How does a small protein grip a surface that is both greasy and charged? This site, on an SCP domain-containing protein from oysters (Ostreidae), displays phenylalanines, isoleucines and a valine on its helices, with charged residues and loops around them. A binder must cover the nonpolar side chains without stranding the polar groups. All structures and binding effects discussed here come from computation, not laboratory measurement.

Target sequence: MGKMLAWIILFVVGCCAEYQDADGFLKAHNIIRRFEYAANMKEMKWDEDLASLAEGWAKACVRGHNQNRETREFKKVGENIYRNTRRKSGFDAVVSWFKEKSSYNLMEGSCSGVCGHYTQVVWADSEYLGCAVAFCPKFFRGRGGYNYVCNYGPRGNWRGKKPYVPGISCSSCPLGYGCPRGVCAKES

Starting design, a 68-residue minibinder: MKNIITIYFSPNPENPDQVIIKIIEYDEDGDIVKSKRFKIPKEEKEDYLEFKKKIAEFDLKIKIIEED

This is the structural model for those sequences.
Amino acid sequence: MGKMLAWIILFVVGCCAEYQDADGFLKAHNIIRRFEYAANMKEMKWDEDLASLAEGWAKACVRGHNQNRETREFKKVGENIYRNTRRKSGFDAVVSWFKEKSSYNLMEGSCSGVCGHYTQVVWADSEYLGCAVAFCPKFFRGRGGYNYVCNYGPRGNWRGKKPYVPGISCSSCPLGYGCPRGVCAKES
Amino acid sequence: MKNIITIYFSPNPENPDQVIIKIIEYDEDGDIVKSKRFKIPKEEKEDYLEFKKKIAEFDLKIKIIEED
Repeated sequence: MGKMLAWIILFVVGCCAEYQDADGFLKAHNIIRRFEYAANMKEMKWDEDLASLAEGWAKACVRGHNQNRETREFKKVGENIYRNTRRKSGFDAVVSWFKEKSSYNLMEGSCSGVCGHYTQVVWADSEYLGCAVAFCPKFFRGRGGYNYVCNYGPRGNWRGKKPYVPGISCSSCPLGYGCPRGVCAKES
Repeated sequence: MKNIITIYFSPNPENPDQVIIKIIEYDEDGDIVKSKRFKIPKEEKEDYLEFKKKIAEFDLKIKIIEED
């Protein structure tokens, strides 16, 4: 009797103030990464330390990037942020970052607008992902809104570097990686 | 962009729990210029259909076609 109620309460409490939506964020990233014509794209995996880092920043309700981004595993962490007055899924947030693809020229490594969210989503070397969403009561001129944060390890968007090598899927996977689902993944 | 990117889904006759996904880019003459193919669990097909639906809401030059 009490074990079932405790389990239900645990799930409800986990969703009340902030929301990780690991499934939505991770699926969208990996769909987009499989969509790209990339020789060296890695499959992303969820990372609980990156998700906890993202959660802390999301619920701080501060506009801008976290200036103290690191975890035990990653001293330099990438970050994407999305904000909306309406509640959207993590999947929706990632798709909004993907739309910057239309402004990006991979062959030139150039952008005709803002592309940094897209290039981090498709950054081949960024193998780990953690994200969170928080409601922020006064985020939009005193109106409530939702703050979406994803953190990436290793970080992408290094100056002068392109997000991936174009080419046949998995033709340039790192040593020790296979190609089980159209992108590079470690074989355990 | 004049090139069309099309995503195709088909059953995997060797494994009924999987679907085959093909992502093909065609040039303006209809010739294939990029092609990739991989297998996914059939329950994940819905996620790619949702992706197609979501990108149709934006002004992106990507066409997605589902085949049975």

The binder meets the site with its strands, a helix and a loop. Each step mutates the best design so far and is judged against it. Mutated residues always belong to the binder.

## Step 1: Position 50

We change glutamate 50 to alanine, in the helix, where the glutamate rests against target Phe91. Binding to the target is predicted to decline, and the starting design stays. Alanine makes no lasting contact. Even a charged side chain has methylene groups, and these probably help cover the aromatic ring.

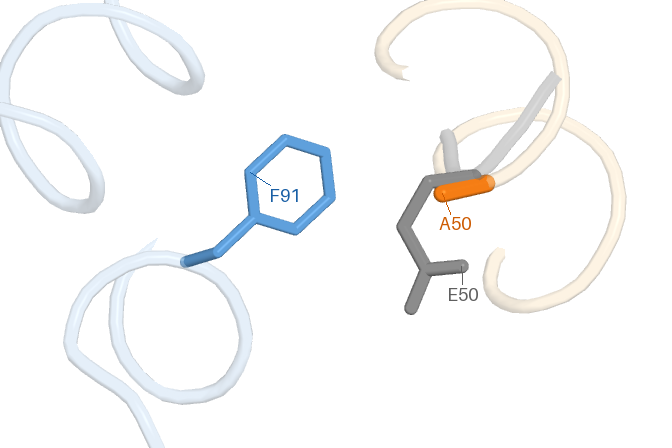
Glutamate 50 to alanine near target Phe91, with the old side chain gray, the new one orange and target residues blue. The close-ups each come from a single predicted structure, whose polar contacts are dashed; the description keeps to bonds found in a majority of the models.

## Step 2: Position 59

Next is aspartate 59 to proline, at a loop residue with no stable target contact. The modelled hold on the target is stronger, so the proline is kept. It only grazes target Ser102, but binder Phe58 now reaches target Phe98 and Ser102, and binder Leu60 reaches target Phe35. Proline restricts the backbone and may settle the loop in a useful shape.

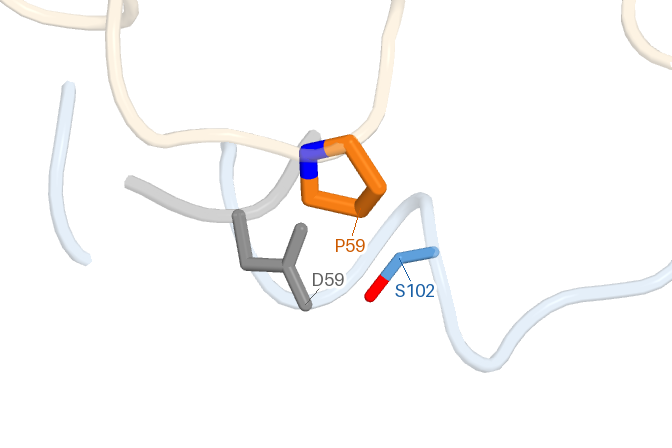
Aspartate 59 to proline, with target Ser102.

## Step 3: Positions 23 and 60

Two strand residues that lie against target Phe35 change together: isoleucine 23 to glutamine and leucine 60 to valine. The prediction is tighter binding, and both carry forward. Each still touches Phe35. Gln23 also hydrogen-bonds to that residue's backbone and to target Tyr37, while binder Glu25 and Lys36 gain contacts with Tyr37. An amide plausibly suits this border between nonpolar and polar surface, though neither mutation is tested alone.

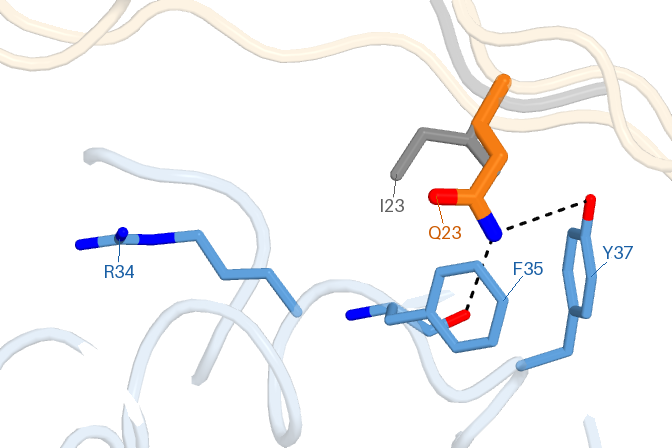
Isoleucine 23 to glutamine, with target Arg34, Phe35 and Tyr37.

## Step 4: Position 58

Phenylalanine 58 to glycine removes a loop ring that touches target Phe98, Lys99 and Ser102. The variant is expected to bind about as strongly, and is not adopted. Glycine has no steady contact, and binder Ile7 and Glu25 lose interactions. However, binder Pro59 now meets target Phe98, Lys99 and Lys101, which may compensate.

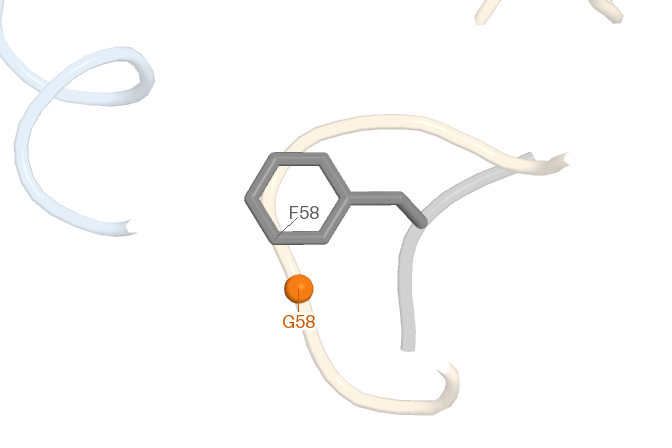
Phenylalanine 58 to glycine, with the old binder laid onto the new pose and no target residue close enough to draw.

## Step 5: Position 44

Glutamate 44 to arginine alters a helix residue that forms a salt bridge with target Arg34. The computed result is a large loss of binding, and the mutation is dropped. No reliable bound arrangement emerges. The likely cause is that an attractive pair becomes two neighbouring positive charges.

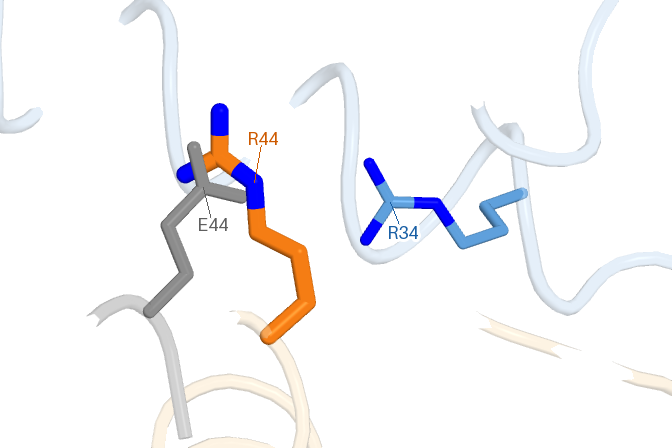
Glutamate 44 to arginine, with target Arg34.

## Step 6: Position 36

Now take lysine 36 to asparagine, on the third strand. The lysine lies against target Tyr37 and hydrogen-bonds to target Ser169 and the backbone of target Arg34 and Glu36. The predicted hold is weaker, so lysine stays. Asparagine retains Tyr37 and Ser169 but misses both backbone partners, and binder Gln23 loses Tyr37. New contacts appear at binder Pro41 and Pro59, yet lysine's reach and its appeal to backbone carbonyls seem to matter more.

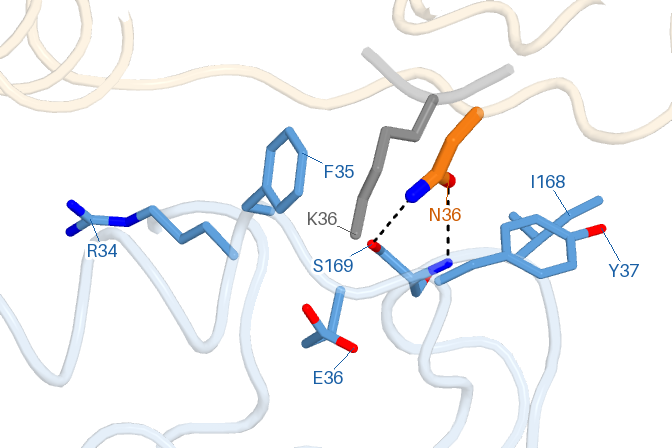
Lysine 36 to asparagine, with target Arg34 through Tyr37, Ile168 and Ser169.

## Step 7: Positions 7 and 39

This step pairs isoleucine 7 to arginine with lysine 39 to asparagine. Both are on strands: the isoleucine contacts target Phe35, and the lysine brushes target Pro180 and Arg181. The model points to much looser binding, and neither is kept. Asn39 remains marginal, while Arg7 touches Phe35 and hydrogen-bonds to its backbone. The binder shifts, with its Phe9 and Ile21 replacing Ile5 and Gln23 against Phe35. A charge in this nonpolar cluster may force the rearrangement.

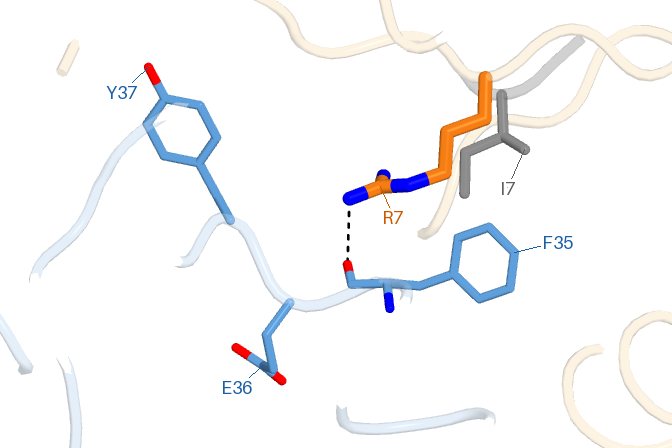
Isoleucine 7 to arginine, with target Phe35, Glu36 and Tyr37 and the old binder laid onto the new pose.

## Step 8: Positions 34 and 38

On the third strand we make lysine 34 to methionine and phenylalanine 38 to tyrosine. The lysine touches target Tyr37, and the phenylalanine meets target Arg34, Arg181 and Gly182. The variant is expected to bind less strongly and is set aside. Both replacements keep those partners. Binder Tyr48 gains a hydrogen bond to target Arg34, while binder Ile7 leaves target Phe35 and Gln23 loses a bond to Tyr37. These shifts do not clearly explain the loss.

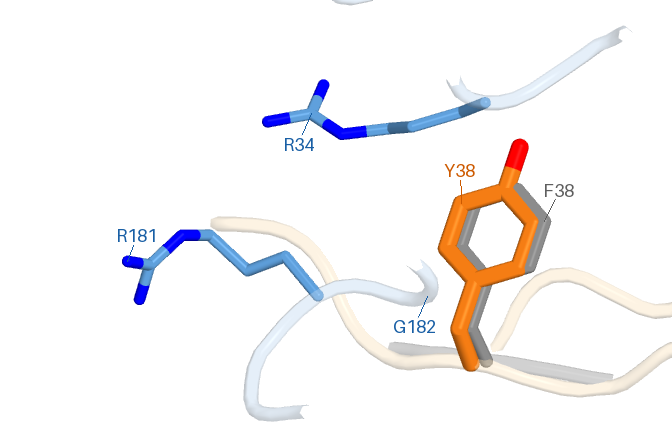
Phenylalanine 38 to tyrosine, with target Arg34, Arg181 and Gly182.

## Step 9: Positions 36 and 54

Lysine 36 to tryptophan accompanies lysine 54 to leucine. The first lysine makes the hydrogen bonds seen in step 6. The second, in the helix, touches target Val95, pairs with target Asp92 and bonds through its backbone to target Lys99. Predicted binding falls sharply, with no dependable complex, and both are discarded. A bulky indole probably cannot reproduce the bonds at position 36, though the two effects are not separated.

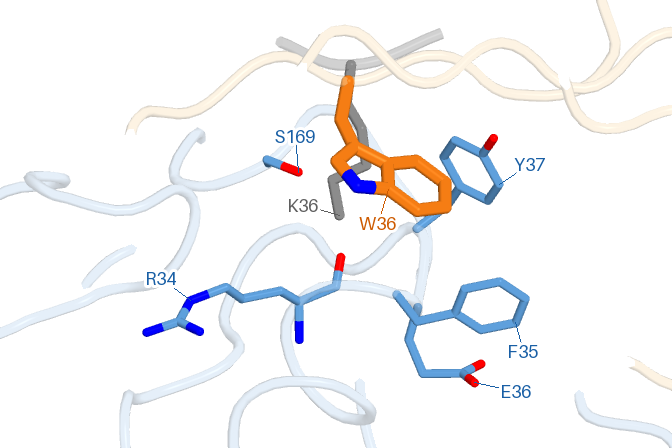
Lysine 36 to tryptophan, laid onto the earlier design's pose, with target Arg34 through Tyr37 and Ser169.

## Step 10: Positions 40, 44 and 51

The mutations are isoleucine 40 to leucine, glutamate 44 to glutamine and phenylalanine 51 to tryptophan. Ile40, on a strand, skims target Arg34, Glu44's salt-bridge partner. Phe51 projects from the helix among target Ile31, Ile32, Phe35, Phe91 and Phe98. The modelled hold is far weaker, and none is retained. The binder cannot be placed with confidence. Losing the charge or crowding the pocket could each be responsible.

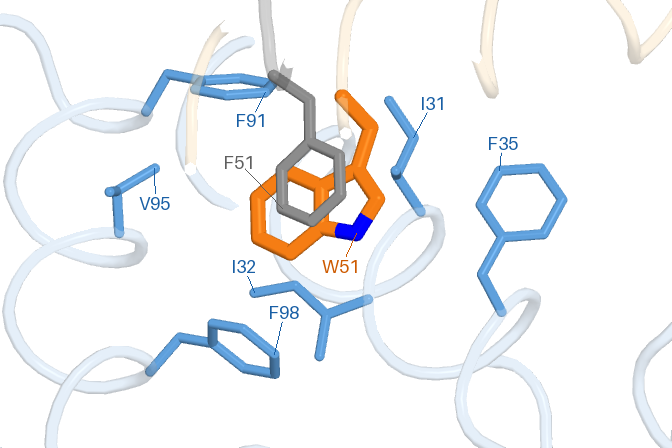
Phenylalanine 51 to tryptophan, with target Ile31, Ile32, Phe35, Phe91, Val95 and Phe98.

## Step 11: Positions 5 and 38

Consider isoleucine 5 to tyrosine with phenylalanine 38 to tryptophan. These strand residues touch target Phe35 and target Arg34, Arg181 and Gly182, respectively. The forecast is much looser binding, so we keep neither. The larger rings find the same partners, but binder Ile7 loses Phe35, and the backbones of binder Gln23 and Glu25 lose their bonds to target Tyr37. Extra bulk may prop the sheet away from the target.

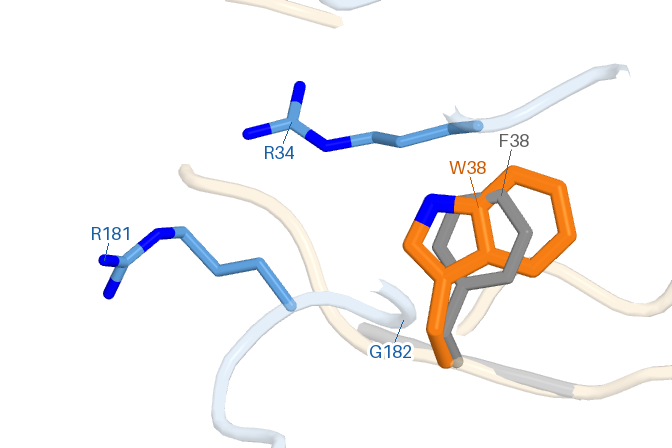
Phenylalanine 38 to tryptophan, with target Arg34, Arg181 and Gly182.

## Step 12: Positions 54 and 57

Lysine 54 to leucine returns, with glutamate 57 to glycine in the loop. These residues form salt bridges with target Asp92 and Lys99, respectively. The variant is predicted to bind far less strongly and is dropped. No trustworthy pose results. Removing both ion pairs while making the loop more flexible may be too much at once.

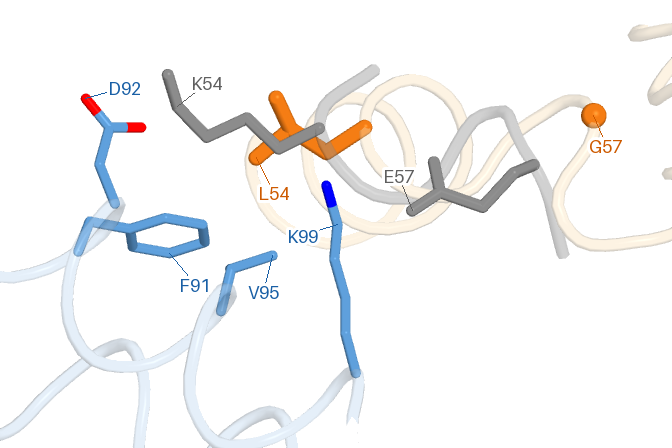
Lysine 54 to leucine and glutamate 57 to glycine, with target Phe91, Asp92, Val95 and Lys99.

## Step 13: Positions 25, 38 and 44

We combine glutamate 25 to alanine, phenylalanine 38 to tyrosine and glutamate 44 to leucine. Glu25, on the second strand, contacts target Tyr37, while Phe38 and Glu44 both engage target Arg34. Computed binding drops steeply, and all are rejected. The pose is uncertain, but depriving that arginine of its acidic partner is one plausible cause.

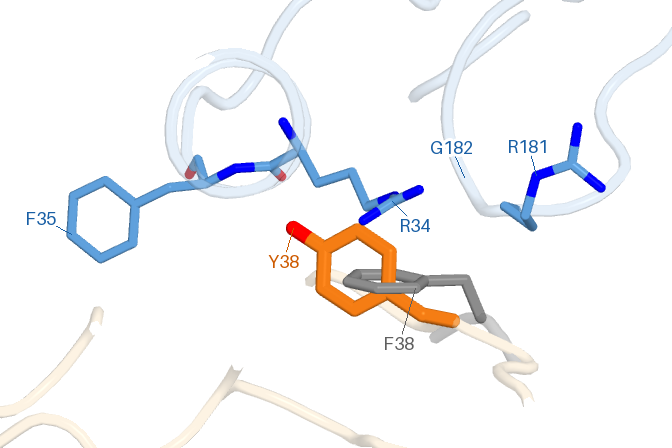
Phenylalanine 38 to tyrosine, laid onto the earlier design's pose, with target Arg34, Phe35, Arg181 and Gly182.

## Step 14: Positions 44, 51 and 58

Here come glutamate 44 to aspartate, phenylalanine 51 to tyrosine and phenylalanine 58 to tyrosine. The originals contact target Arg34, the nonpolar pocket and the surface around target Lys99, respectively. The predicted hold is much weaker, with no convincing pose, and none carries forward. Conservative changes can be costly: aspartate may fall short of the arginine, or Tyr51 may bury an unpaired hydroxyl.

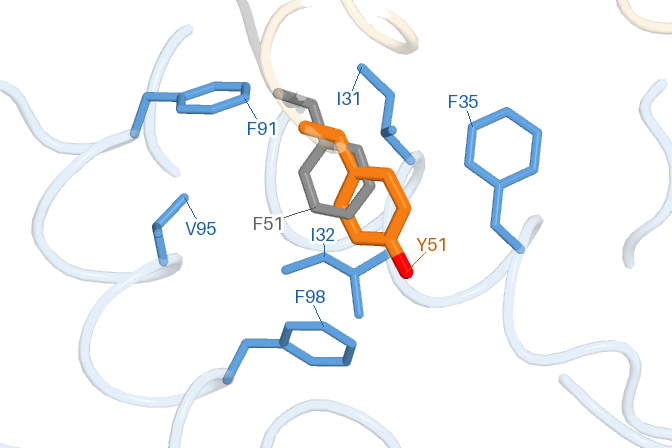
Phenylalanine 51 to tyrosine, with target Ile31, Ile32, Phe35, Phe91, Val95 and Phe98.

## Step 15: Positions 38 and 51

Phenylalanine 38 to glutamate and phenylalanine 51 to aspartate replace the ring beside target Arg34 and Arg181 and the ring in the pocket. The model indicates far looser binding and finds no reliable pose, so both rings stay. Although glutamate might suit nearby arginines, burying aspartate among nonpolar groups probably carries a heavy desolvation cost.

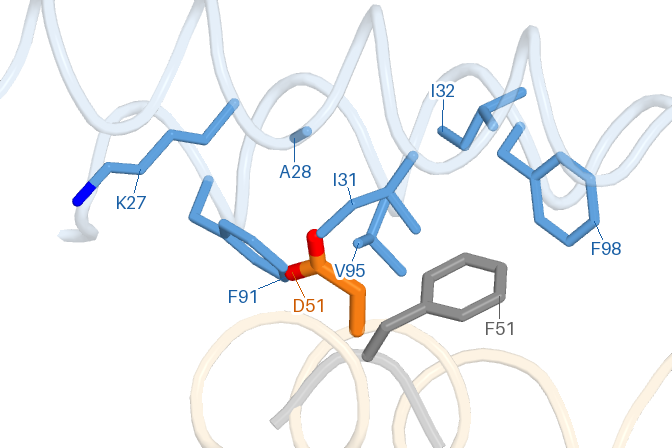
Phenylalanine 51 to aspartate, laid onto the earlier design's pose, with target Lys27, Ala28, Ile31, Ile32, Phe91, Val95 and Phe98.

## Step 16: Position 51

Phenylalanine 51 to isoleucine changes only the pocket residue, among target Ile31, Ile32, Phe35, Phe91 and Phe98. The variant is expected to bind much less strongly and is not kept. Isoleucine retains Ile31 and Phe91 and adds target Ala28, but misses the rest. Binder Pro59 gains contacts, while backbone bonds to target Tyr37 disappear. Being nonpolar is apparently not enough, since the pocket also seems to need the ring's shape and reach.

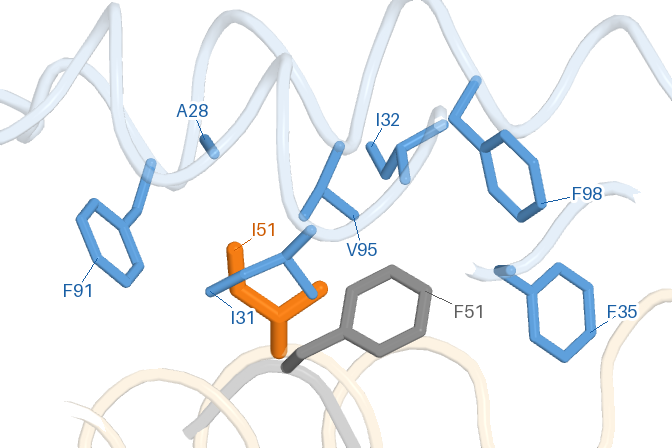
Phenylalanine 51 to isoleucine, with target Ala28, Ile31, Ile32, Phe35, Phe91, Val95 and Phe98.

## Step 17: Positions 34, 46 and 54

We make lysine 34 to arginine, glutamate 46 to lysine and lysine 54 to leucine. Lys34 touches target Tyr37, Glu46 in the helix has no steady partner, and Lys54 contacts target Asp92, Val95 and Lys99. Predicted binding improves, and all three carry forward.

The binder's new arginine stays on Tyr37, and Lys46 sits near a like charge, target Lys27. Leu54 gives up the salt bridge but keeps its neighbours and adds target Phe91, which binder Asp47 now also touches. Better nonpolar coverage may help. Yet this leucine also appears in steps 9 and 12, so its companions evidently matter, and no single mutation earns the credit.

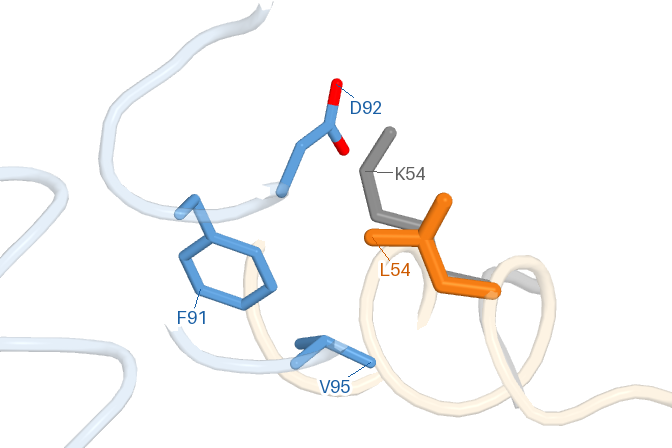
Lysine 54 to leucine, with target Phe91, Asp92 and Val95.

## Step 18: Position 5

Isoleucine 5 to threonine alters a first-strand contact with target Phe35. The modelled hold is weaker, so isoleucine stays. Threonine still touches the ring, but the backbones of binder Gln23 and Glu25 lose their bonds to target Tyr37, and binder Asp47 leaves target Phe91. The smaller, more polar side chain may seat the sheet less well.

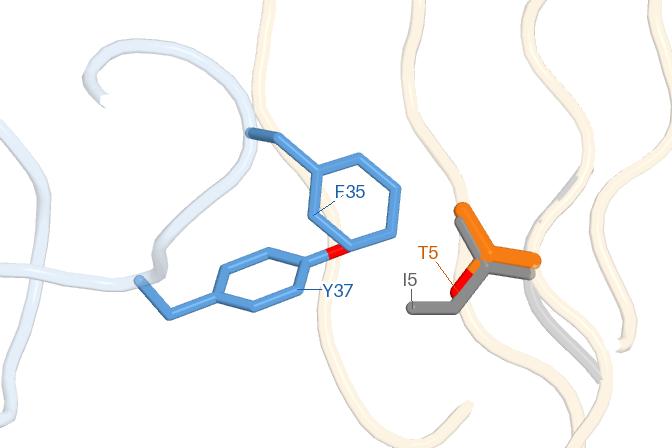
Isoleucine 5 to threonine, with target Phe35 and Tyr37.

## What the site asks of a binder

The best design overall comes from step 17 and includes the mutations from steps 2 and 3. It is predicted to bind far better than the start, with a confidently modelled interface.

Final sequence: MKNIITIYFSPNPENPDQVIIKQIEYDEDGDIVRSKRFKIPKEEKKDYLEFKKLIAEFPVKIKIIEED

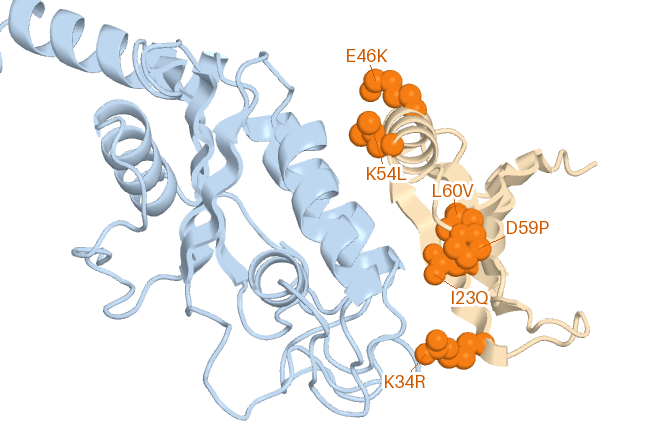
The final complex, with the target pale blue, the binder pale orange and side chains that differ from the start as orange spheres.

The predictions favor a closely fitted nonpolar centre. Binder Phe51 fills the target's pocket, and binder Ile5, Ile7 and Val60 cover target Phe35. Nearby, binder Glu50 and Leu54 help cover target Phe91.

Around that centre, they favor polar side chains of the right length: binder Glu44 for target Arg34, Lys36 for the adjacent target backbone and Ser169, and Gln23 beside target Tyr37. They also favor phenylalanine at binder position 38 and proline at 59, whereas the ring at 58 appears dispensable.

The predictions argue against a positive charge at binder position 44, shorter side chains at 36 or 50, and replacing Phe51. On less direct evidence, from combined mutations, they also disfavor added bulk or charge where the strands meet target Phe35.